Designing a minibinder for Marinobacter high-potential iron-sulfur protein

The target is the high-potential iron-sulfur protein from Marinobacter: MSDFNKSRRVFLRTAALGVAAVPLARVATHVPAARAEKPRAEDGHALDYVNDGSTSGHEKYQDGNKCSNCAFWAGEVSGGWGGCRHPQFSDVLVNADGWCNTWVPGG

The starting binder is: MLDELKKLLEKVKEKNEEVYEIFKRAIRYLEKKVAAIAASGSGSGGSAADKIEKNMEQTRDAMEIWLAMNS

Structure prediction before any mutation:
Amino acid sequence: MSDFNKSRRVFLRTAALGVAAVPLARVATHVPAARAEKPRAEDGHALDYVNDGSTSGHEKYQDGNKCSNCAFWAGEVSGGWGGCRHPQFSDVLVNADGWCNTWVPGG
Amino acid sequence: MLDELKKLLEKVKEKNEEVYEIFKRAIRYLEKKVAAIAASGSGSGGSAADKIEKNMEQTRDAMEIWLAMNS
């Protein structure tokens, strides 16, 4: 009769939610979510970063120093873009030929 | 300069072990390069020595920047 029997109808709601939710949750969890690639960094993202190190006017830049040979380099992800383990770049991809003011050797 | 880099590295280790390993790799690279230049016995400073000195200065500055952001 009433649509809202708070104390006595809890078991009916719980049983329905439990049974229906379990199959739907398994189906939903088996559909792979598309992983979004991190956006590519722009020039000036942080620490005087540039996507092409040869275009840097920074006094510390030395020819041949680039993200792909930096100790922070995390490996290529796609098309010459890869990860950087430095916290300032954790949300972006950097260009393998890029450079920034925190470049260090050993990569 | 290597002694200064190692002192900064210990400060980094106290705050973040993952970043510590990254700077440690850079410092080990620099140690090998310094030793190789010393073993060659070059009579003048040479461009290789200049590049390594600049790379050591860059590494010092990078650690100081990181420490300042994480102090």

Every structure described here, and every gain, loss or tie in binding, is a computational estimate rather than a measurement.

1. Should mutating the binder's isoleucine 22 to valine and glycine 46 to serine be avoided? Not necessarily; predicted binding is about the same. The shorter valine still rests against target Ala71 and Phe72 but no longer reaches target Arg85, which suggests that contact is dispensable. Position 46 has no steady partner either way. The starting design remains the template, the best so far, on which the next mutant is built.

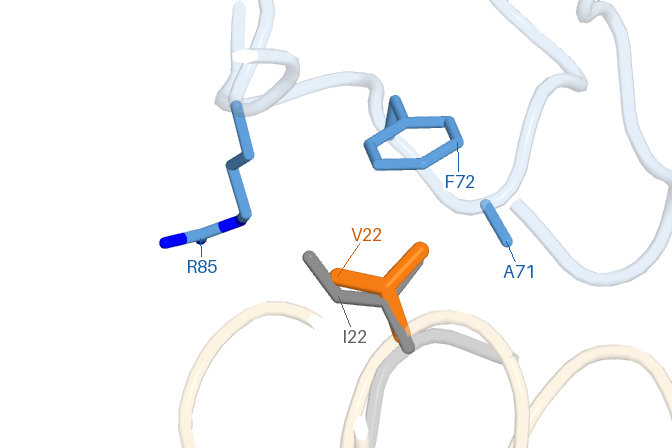
Isoleucine 22 to valine beside target Ala71, Phe72 and Arg85, with the old side chain gray, the new one orange and target residues blue. Throughout, dashed lines are the polar contacts of just the one model drawn; the discussion ignores those that don't recur across predictions.

2. We introduce glutamate 14 to arginine, valine 19 to isoleucine, isoleucine 22 to valine and alanine 26 to serine. What happens to binding? It is predicted to increase, and all four mutations enter the template. The longer Ile19 reaches target Pro87. Ser26 keeps alanine's contacts with target Val104 and Pro105 and adds a hydrogen bond to that proline's backbone. Val22 retains isoleucine's partners, and position 14 stays off the interface. Either new contact could explain the gain, but neither is tested alone.

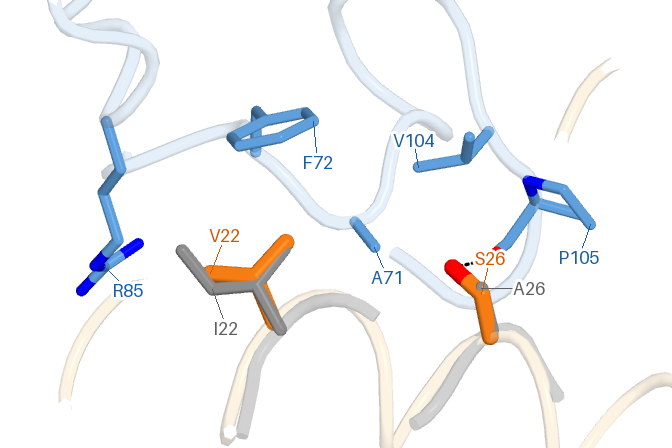
Isoleucine 22 to valine and alanine 26 to serine, with target Ala71, Phe72, Arg85, Val104 and Pro105.

3. Does changing tyrosine 29 to glutamine and alanine 62 to lysine sacrifice binding strength? Yes, a great deal of predicted strength is lost. Gln29 touches target Gly107 instead of Pro105 and Gly106. Lys62 adds contacts with target Val104 and the Trp103 backbone, yet the binder's Ile19, Phe23 and Gln58 each lose an interaction. A long side chain in alanine's place may push its neighbors away, though the missing tyrosine ring could matter too.

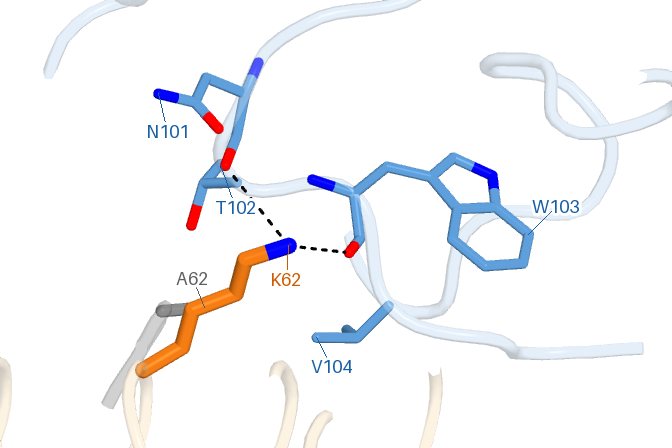
Alanine 62 to lysine, with target Asn101, Thr102, Trp103 and Val104.

4. Phenylalanine 23 to tryptophan with methionine 69 to glutamine: keep or toss? Toss; modelled binding worsens sharply. In the template, Phe23 lies against target Phe72 and Val104, and Met69 against target Gln88. The mutant cannot be reliably placed on the target, so a poor fit for the larger ring is only a guess.

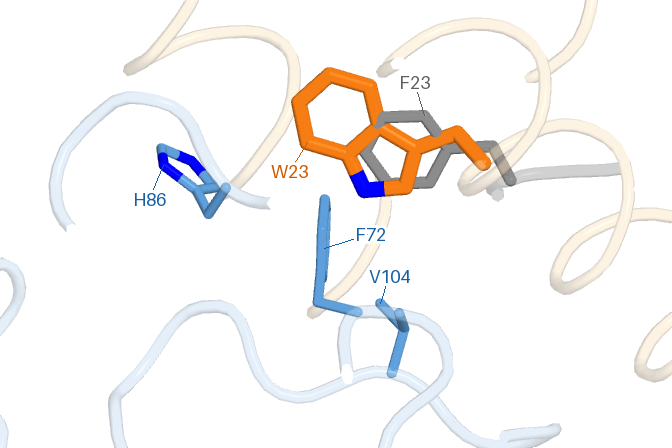
Phenylalanine 23 to tryptophan, with target Phe72, His86 and Val104.

5. Does changing arginine 25 to leucine and tryptophan 66 to isoleucine strengthen the binder's hold? No, the predicted hold gets far weaker, and no trustworthy bound arrangement emerges. Leucine's side chain cannot supply arginine's hydrogen bond to the backbone of target Ala71, and isoleucine lacks the broad ring that Trp66 sets against target Pro87. This pair alone cannot tell us which loss matters.

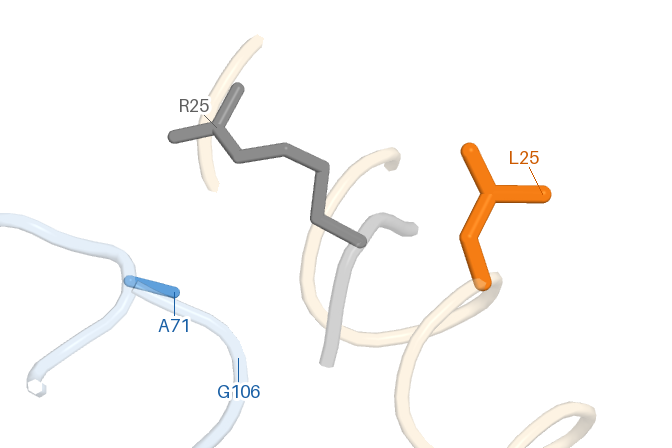
Arginine 25 to leucine, with the mutant laid onto the template's pose near target Ala71 and Gly106.

6. Suppose glutamate 18 to arginine and arginine 25 to glutamine were introduced. What would happen to binding? It would probably weaken greatly, and the computed placement is uncertain. Glu18 has no steady target contact, while Arg25 bonds to the backbone of target Ala71 despite sitting near the like charge of target Arg85. Removing that repulsion sounds helpful, but any benefit is apparently outweighed in this pair.

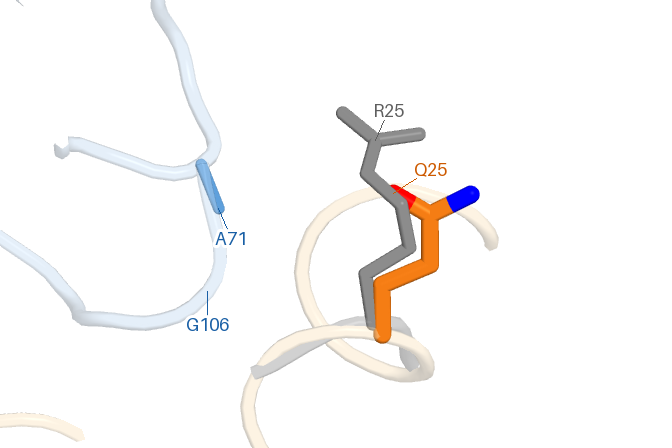
Arginine 25 to glutamine, with the mutant superimposed on the template's pose beside target Ala71 and Gly106.

7. Should we avoid combining arginine 25 to lysine, serine 26 to threonine, lysine 54 to methionine and methionine 69 to leucine? Yes, predicted binding drops. Lys25 loses the bond to target Ala71 and only grazes Gly106. Thr26 keeps its bond to target Pro105 but leaves Val104, while Met54 and Leu69 retain their partners. Nearby contacts shift both ways, with Leu30 coming off target Pro105. The trouble plausibly starts at positions 25 and 26, in the binder's second helix.

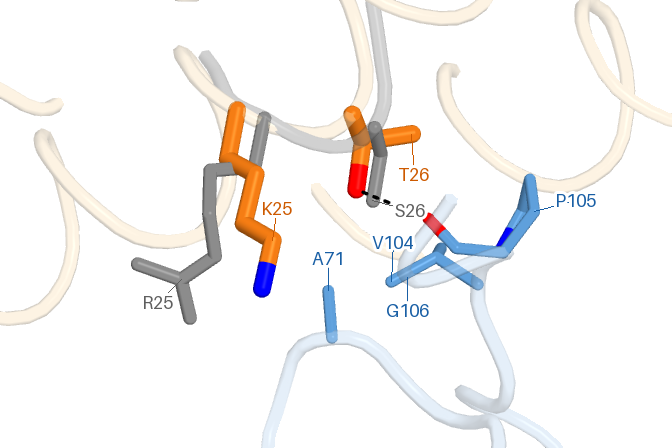
Serine 26 to threonine and arginine 25 to lysine, with target Ala71, Val104, Pro105 and Gly106.

8. We now make arginine 25 to leucine and asparagine 55 to isoleucine. What happens to binding? In the prediction it stays put, and the template is unchanged. Leu25 merely brushes the target. Ile55 gives up a hydrogen bond to target Gln62, stays against Trp103 and gains Pro105. Added nonpolar contact and relief from charge repulsion may offset the lost bonds. Arg25 is thus replaceable in some settings, which casts suspicion on the loss of Trp66 in mutant 5.

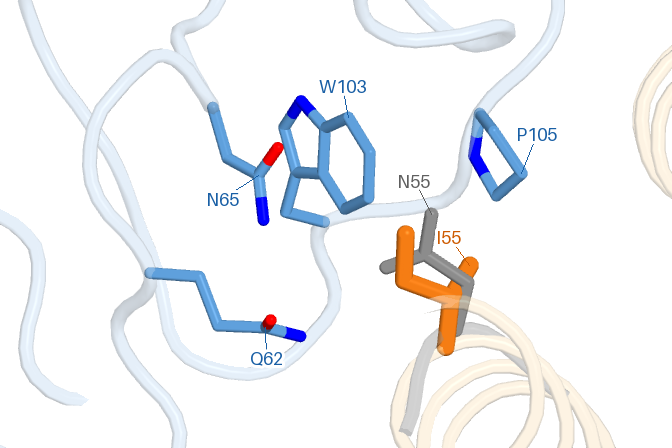
Asparagine 55 to isoleucine, with target Gln62, Asn65, Trp103 and Pro105.

9. Does changing glutamine 58 to asparagine and threonine 59 to valine sacrifice binding strength? No, predicted strength improves, and both mutations join the template. The shorter Asn58 forfeits hydrogen bonds to the backbone of target Asn101 and Trp103, keeping only glancing contacts. Val59 stays against target Val104, with a methyl group in place of threonine's hydroxyl. Elsewhere, Asn55 gains target Pro105, while Phe23 and Ser26 lose some packing. A better nonpolar match at 59 may help, but the contacts do not fully explain the gain.

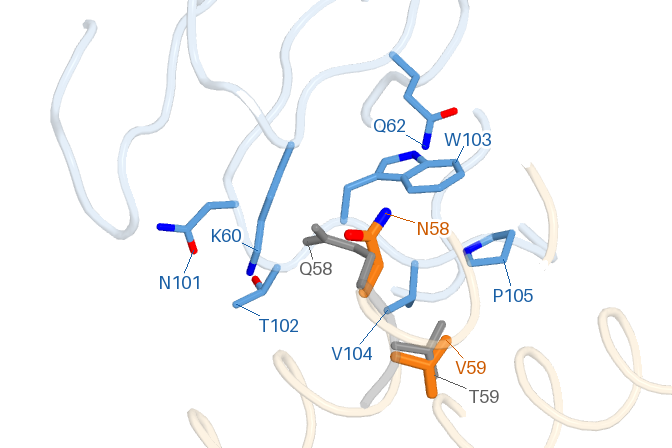
Glutamine 58 to asparagine and threonine 59 to valine, with target Lys60, Gln62 and Asn101 through Pro105.

10. Phenylalanine 23 to alanine with asparagine 58 to threonine: keep or toss? Toss; computed binding is far worse. Alanine cannot reach target Phe72 as the ring does. Thr58 settles against target Trp103, but Trp66 moves from target Pro87 to Phe72 and Thr102, Ile65 leaves target Thr102, and Asp61 loses its salt bridge to target Lys60. The binder's third helix may be shifting to fill the space left by the ring.

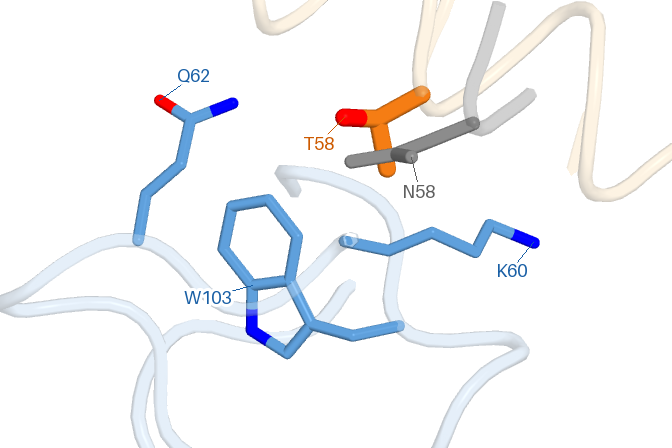
Asparagine 58 to threonine, with target Lys60, Gln62 and Trp103.

11. Does changing serine 26 to tryptophan and asparagine 55 to tryptophan tighten the binder's grip? No, modelled binding gets much weaker, and the binder sits differently. Trp26 lacks serine's bond to target Pro105 and lies against target Lys60 and Thr102 through Val104. Trp55 trades target Pro105 for His58 and Lys60. The original arrangement probably has no room for so much bulk.

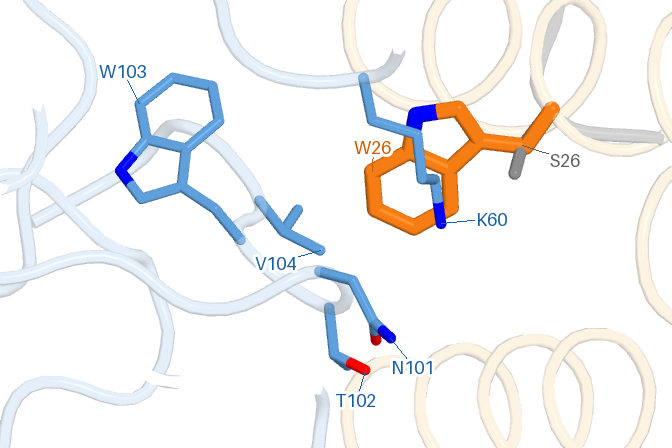
Serine 26 to tryptophan, with the old binder laid onto the new pose beside target Lys60 and Asn101 through Val104.

12. Suppose serine 26 to tryptophan came with methionine 69 to threonine instead. What would binding do? It is expected to fall steeply, with no dependable placement on the target. The mutant replaces both the small serine bonded to target Pro105 and the long methionine that reaches target Gln88. A second large loss with Trp26 suggests crowding there, although it is never the only mutation.

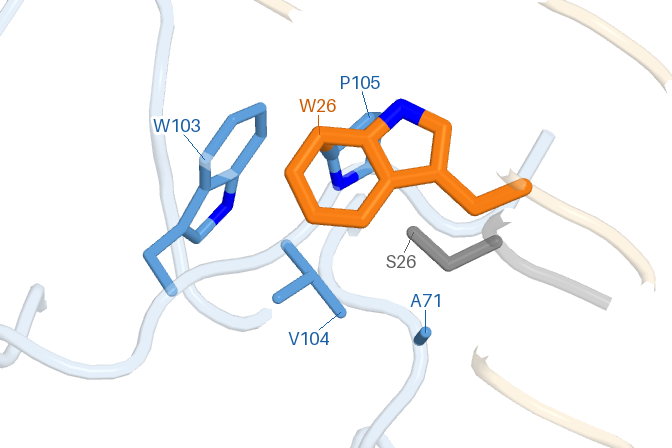
Serine 26 to tryptophan, with target Ala71, Trp103, Val104 and Pro105.

13. Should glutamate 18 to lysine with lysine 54 to methionine be avoided? Not necessarily; the pair is predicted to be neutral, and it is not carried forward. Position 18 has no lasting target contact with either charge. Met54 leans on target Gln62 just as lysine does, suggesting that this contact uses the long, flexible chain more than its charged tip.

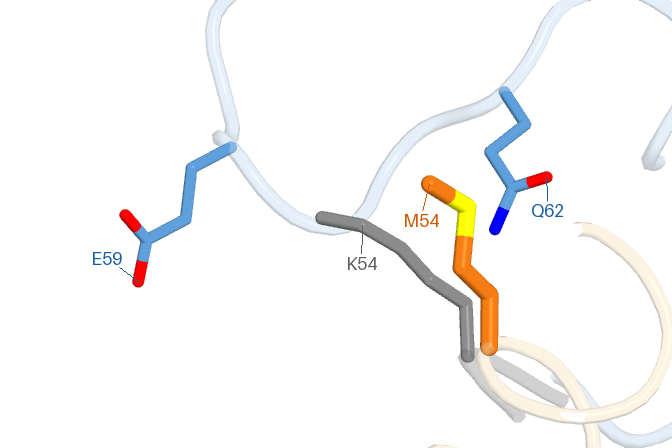
Lysine 54 to methionine, with target Glu59 and Gln62.

14. We introduce phenylalanine 23 to tryptophan and arginine 25 to lysine. What happens to binding? Predicted binding decreases greatly. Trp23 keeps target Phe72 and adds Val104, but Lys25 loses the bond to target Ala71, and Ile65 and Trp66 come away from target Thr102 and Pro87, respectively. The bigger ring may wedge the third helix outward. Both mutations appear in earlier losses, so neither takes sole blame.

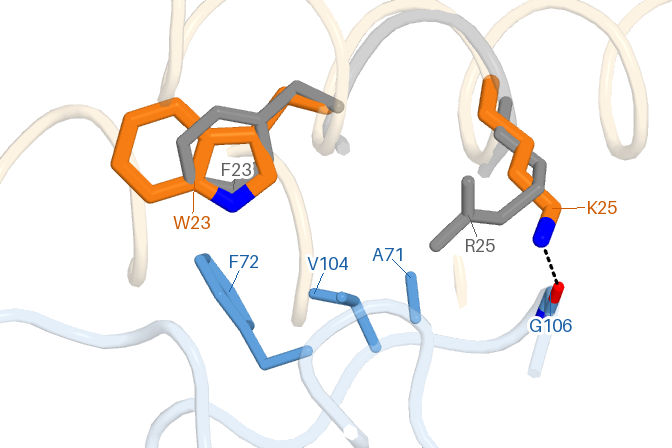
Phenylalanine 23 to tryptophan and arginine 25 to lysine, with target Ala71, Phe72, Val104 and Gly106.

15. Does combining arginine 25 to leucine, leucine 30 to proline, alanine 62 to threonine and isoleucine 65 to serine sacrifice binding strength? Yes, predicted strength falls a long way, and the binder finds no convincing position. In the template, Arg25 bonds to target Ala71, Leu30 meets target Pro105, and Ala62 and Ile65 both touch target Thr102. Proline tends to disrupt helices and is a natural suspect, but all four mutations alter interface residues.

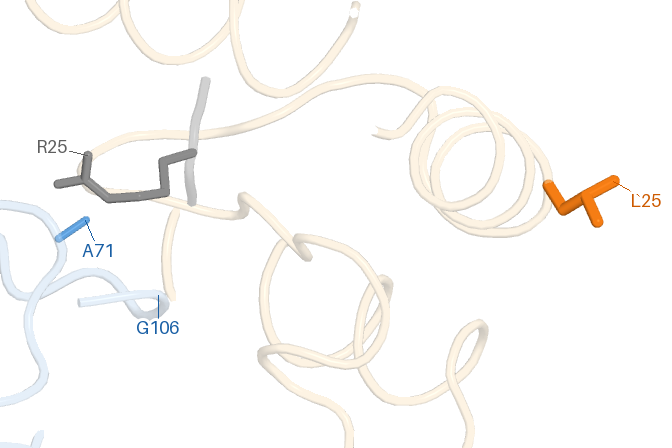
Arginine 25 to leucine, with the mutant overlaid on the template's pose near target Ala71 and Gly106.

16. Serine 26 to tyrosine with isoleucine 65 to lysine: keep or toss? Toss; computed binding worsens severely, leaving the new contacts uncertain. Tyrosine puts another large ring where serine fits against target Val104 and Pro105, consistent with the crowding inferred for tryptophan. Lysine may add to the problem by bringing a charge to isoleucine's contact with target Thr102.

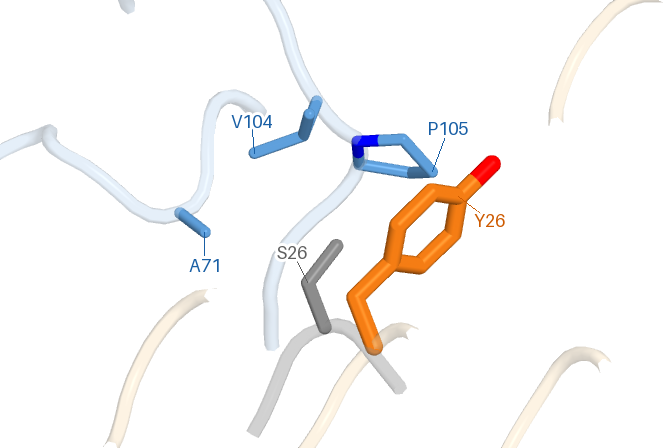
Serine 26 to tyrosine, with target Ala71, Val104 and Pro105.

17. Do glutamate 18 to aspartate, leucine 30 to phenylalanine, lysine 54 to tyrosine and aspartate 61 to glutamate strengthen the hold? No, predicted binding is far weaker, without a reliable bound structure. Rings replace the side chains touching target Pro105 and Gln62, and the acid paired with target Lys60 grows longer. Position 18 has no steady contact to lose. Extra size may spoil the fit, but we cannot say where.

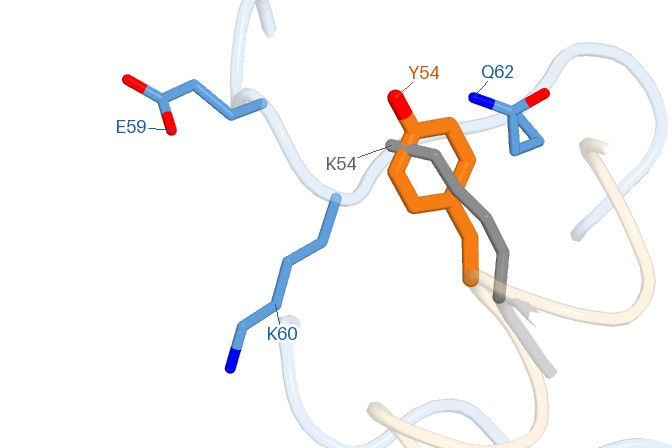
Lysine 54 to tyrosine, with target Glu59, Lys60 and Gln62.

18. Suppose lysine 33 to glutamate and glutamate 64 to leucine were introduced. What would happen to binding? It is predicted to improve, and this mutant becomes the template. Neither position steadily touches the target before or after, so contacts do not explain the result. Longer-range charge effects or leucine's strong preference for helices might contribute.

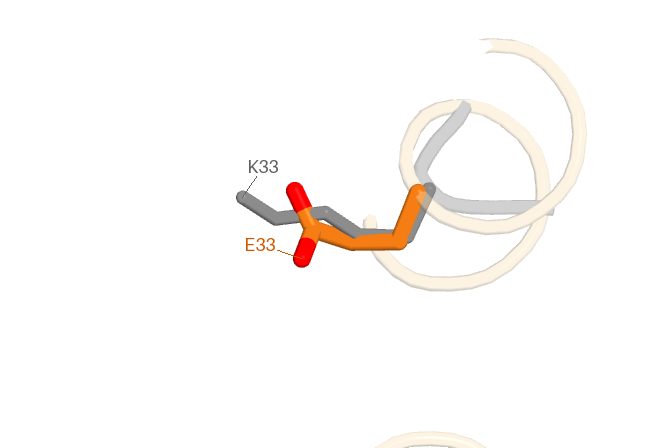
Lysine 33 to glutamate, with no target residue close enough to be drawn.

Mutant 18 is the best design overall, with predicted binding far better than the start. It carries the mutations of mutants 2, 9 and 18, which give it Arg14, Ile19, Val22, Ser26, Glu33, Asn58, Val59 and Leu64.

Its sequence is: MLDELKKLLEKVKRKNEEIYEVFKRSIRYLEKEVAAIAASGSGSGGSAADKIEKNMENVRDAMLIWLAMNS

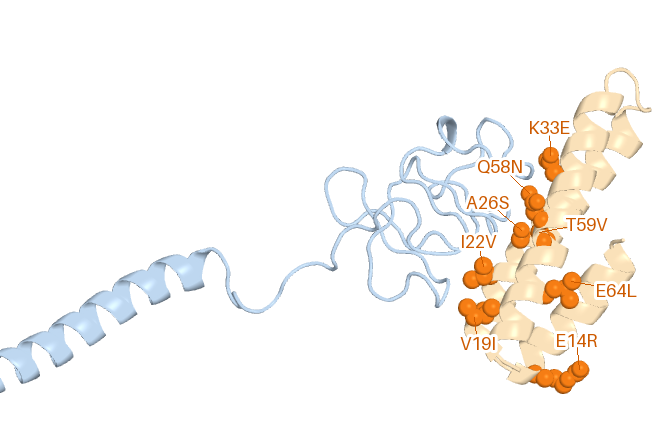
The whole final complex, with the target pale blue, the binder pale orange and the side chains that differ from the start as orange spheres.

So what does this target want from a binder? The predictions favor two helices fitted closely against its loops. On the binder's second helix, that means valine or isoleucine at 22 and phenylalanine at 23 against target Phe72, with Tyr29 and Leu30 on target Pro105. Position 26 should be small, with serine able to bond to the backbone of target Pro105. Arg25 offers another backbone bond, to target Ala71, although leucine is tolerated alongside Ile55.

On the third helix, the predictions favor a flexible chain at 54 beside target Gln62, asparagine or isoleucine at 55 on target Trp103, and Val59, accompanied by Asn58, on target Val104. Asp61 pairs with target Lys60, Ala62 and Ile65 meet target Thr102, Trp66 covers target Pro87, and Met69 reaches target Gln88.

The predictions most consistently disfavor large rings at 26, a much smaller or larger side chain at 23, and lysine at 25. Mutants with proline at 30, a larger residue at 62 or a polar one at 65 also fare poorly. Because these mutations always come with others, each warning is an inference, firmest where the pattern repeats.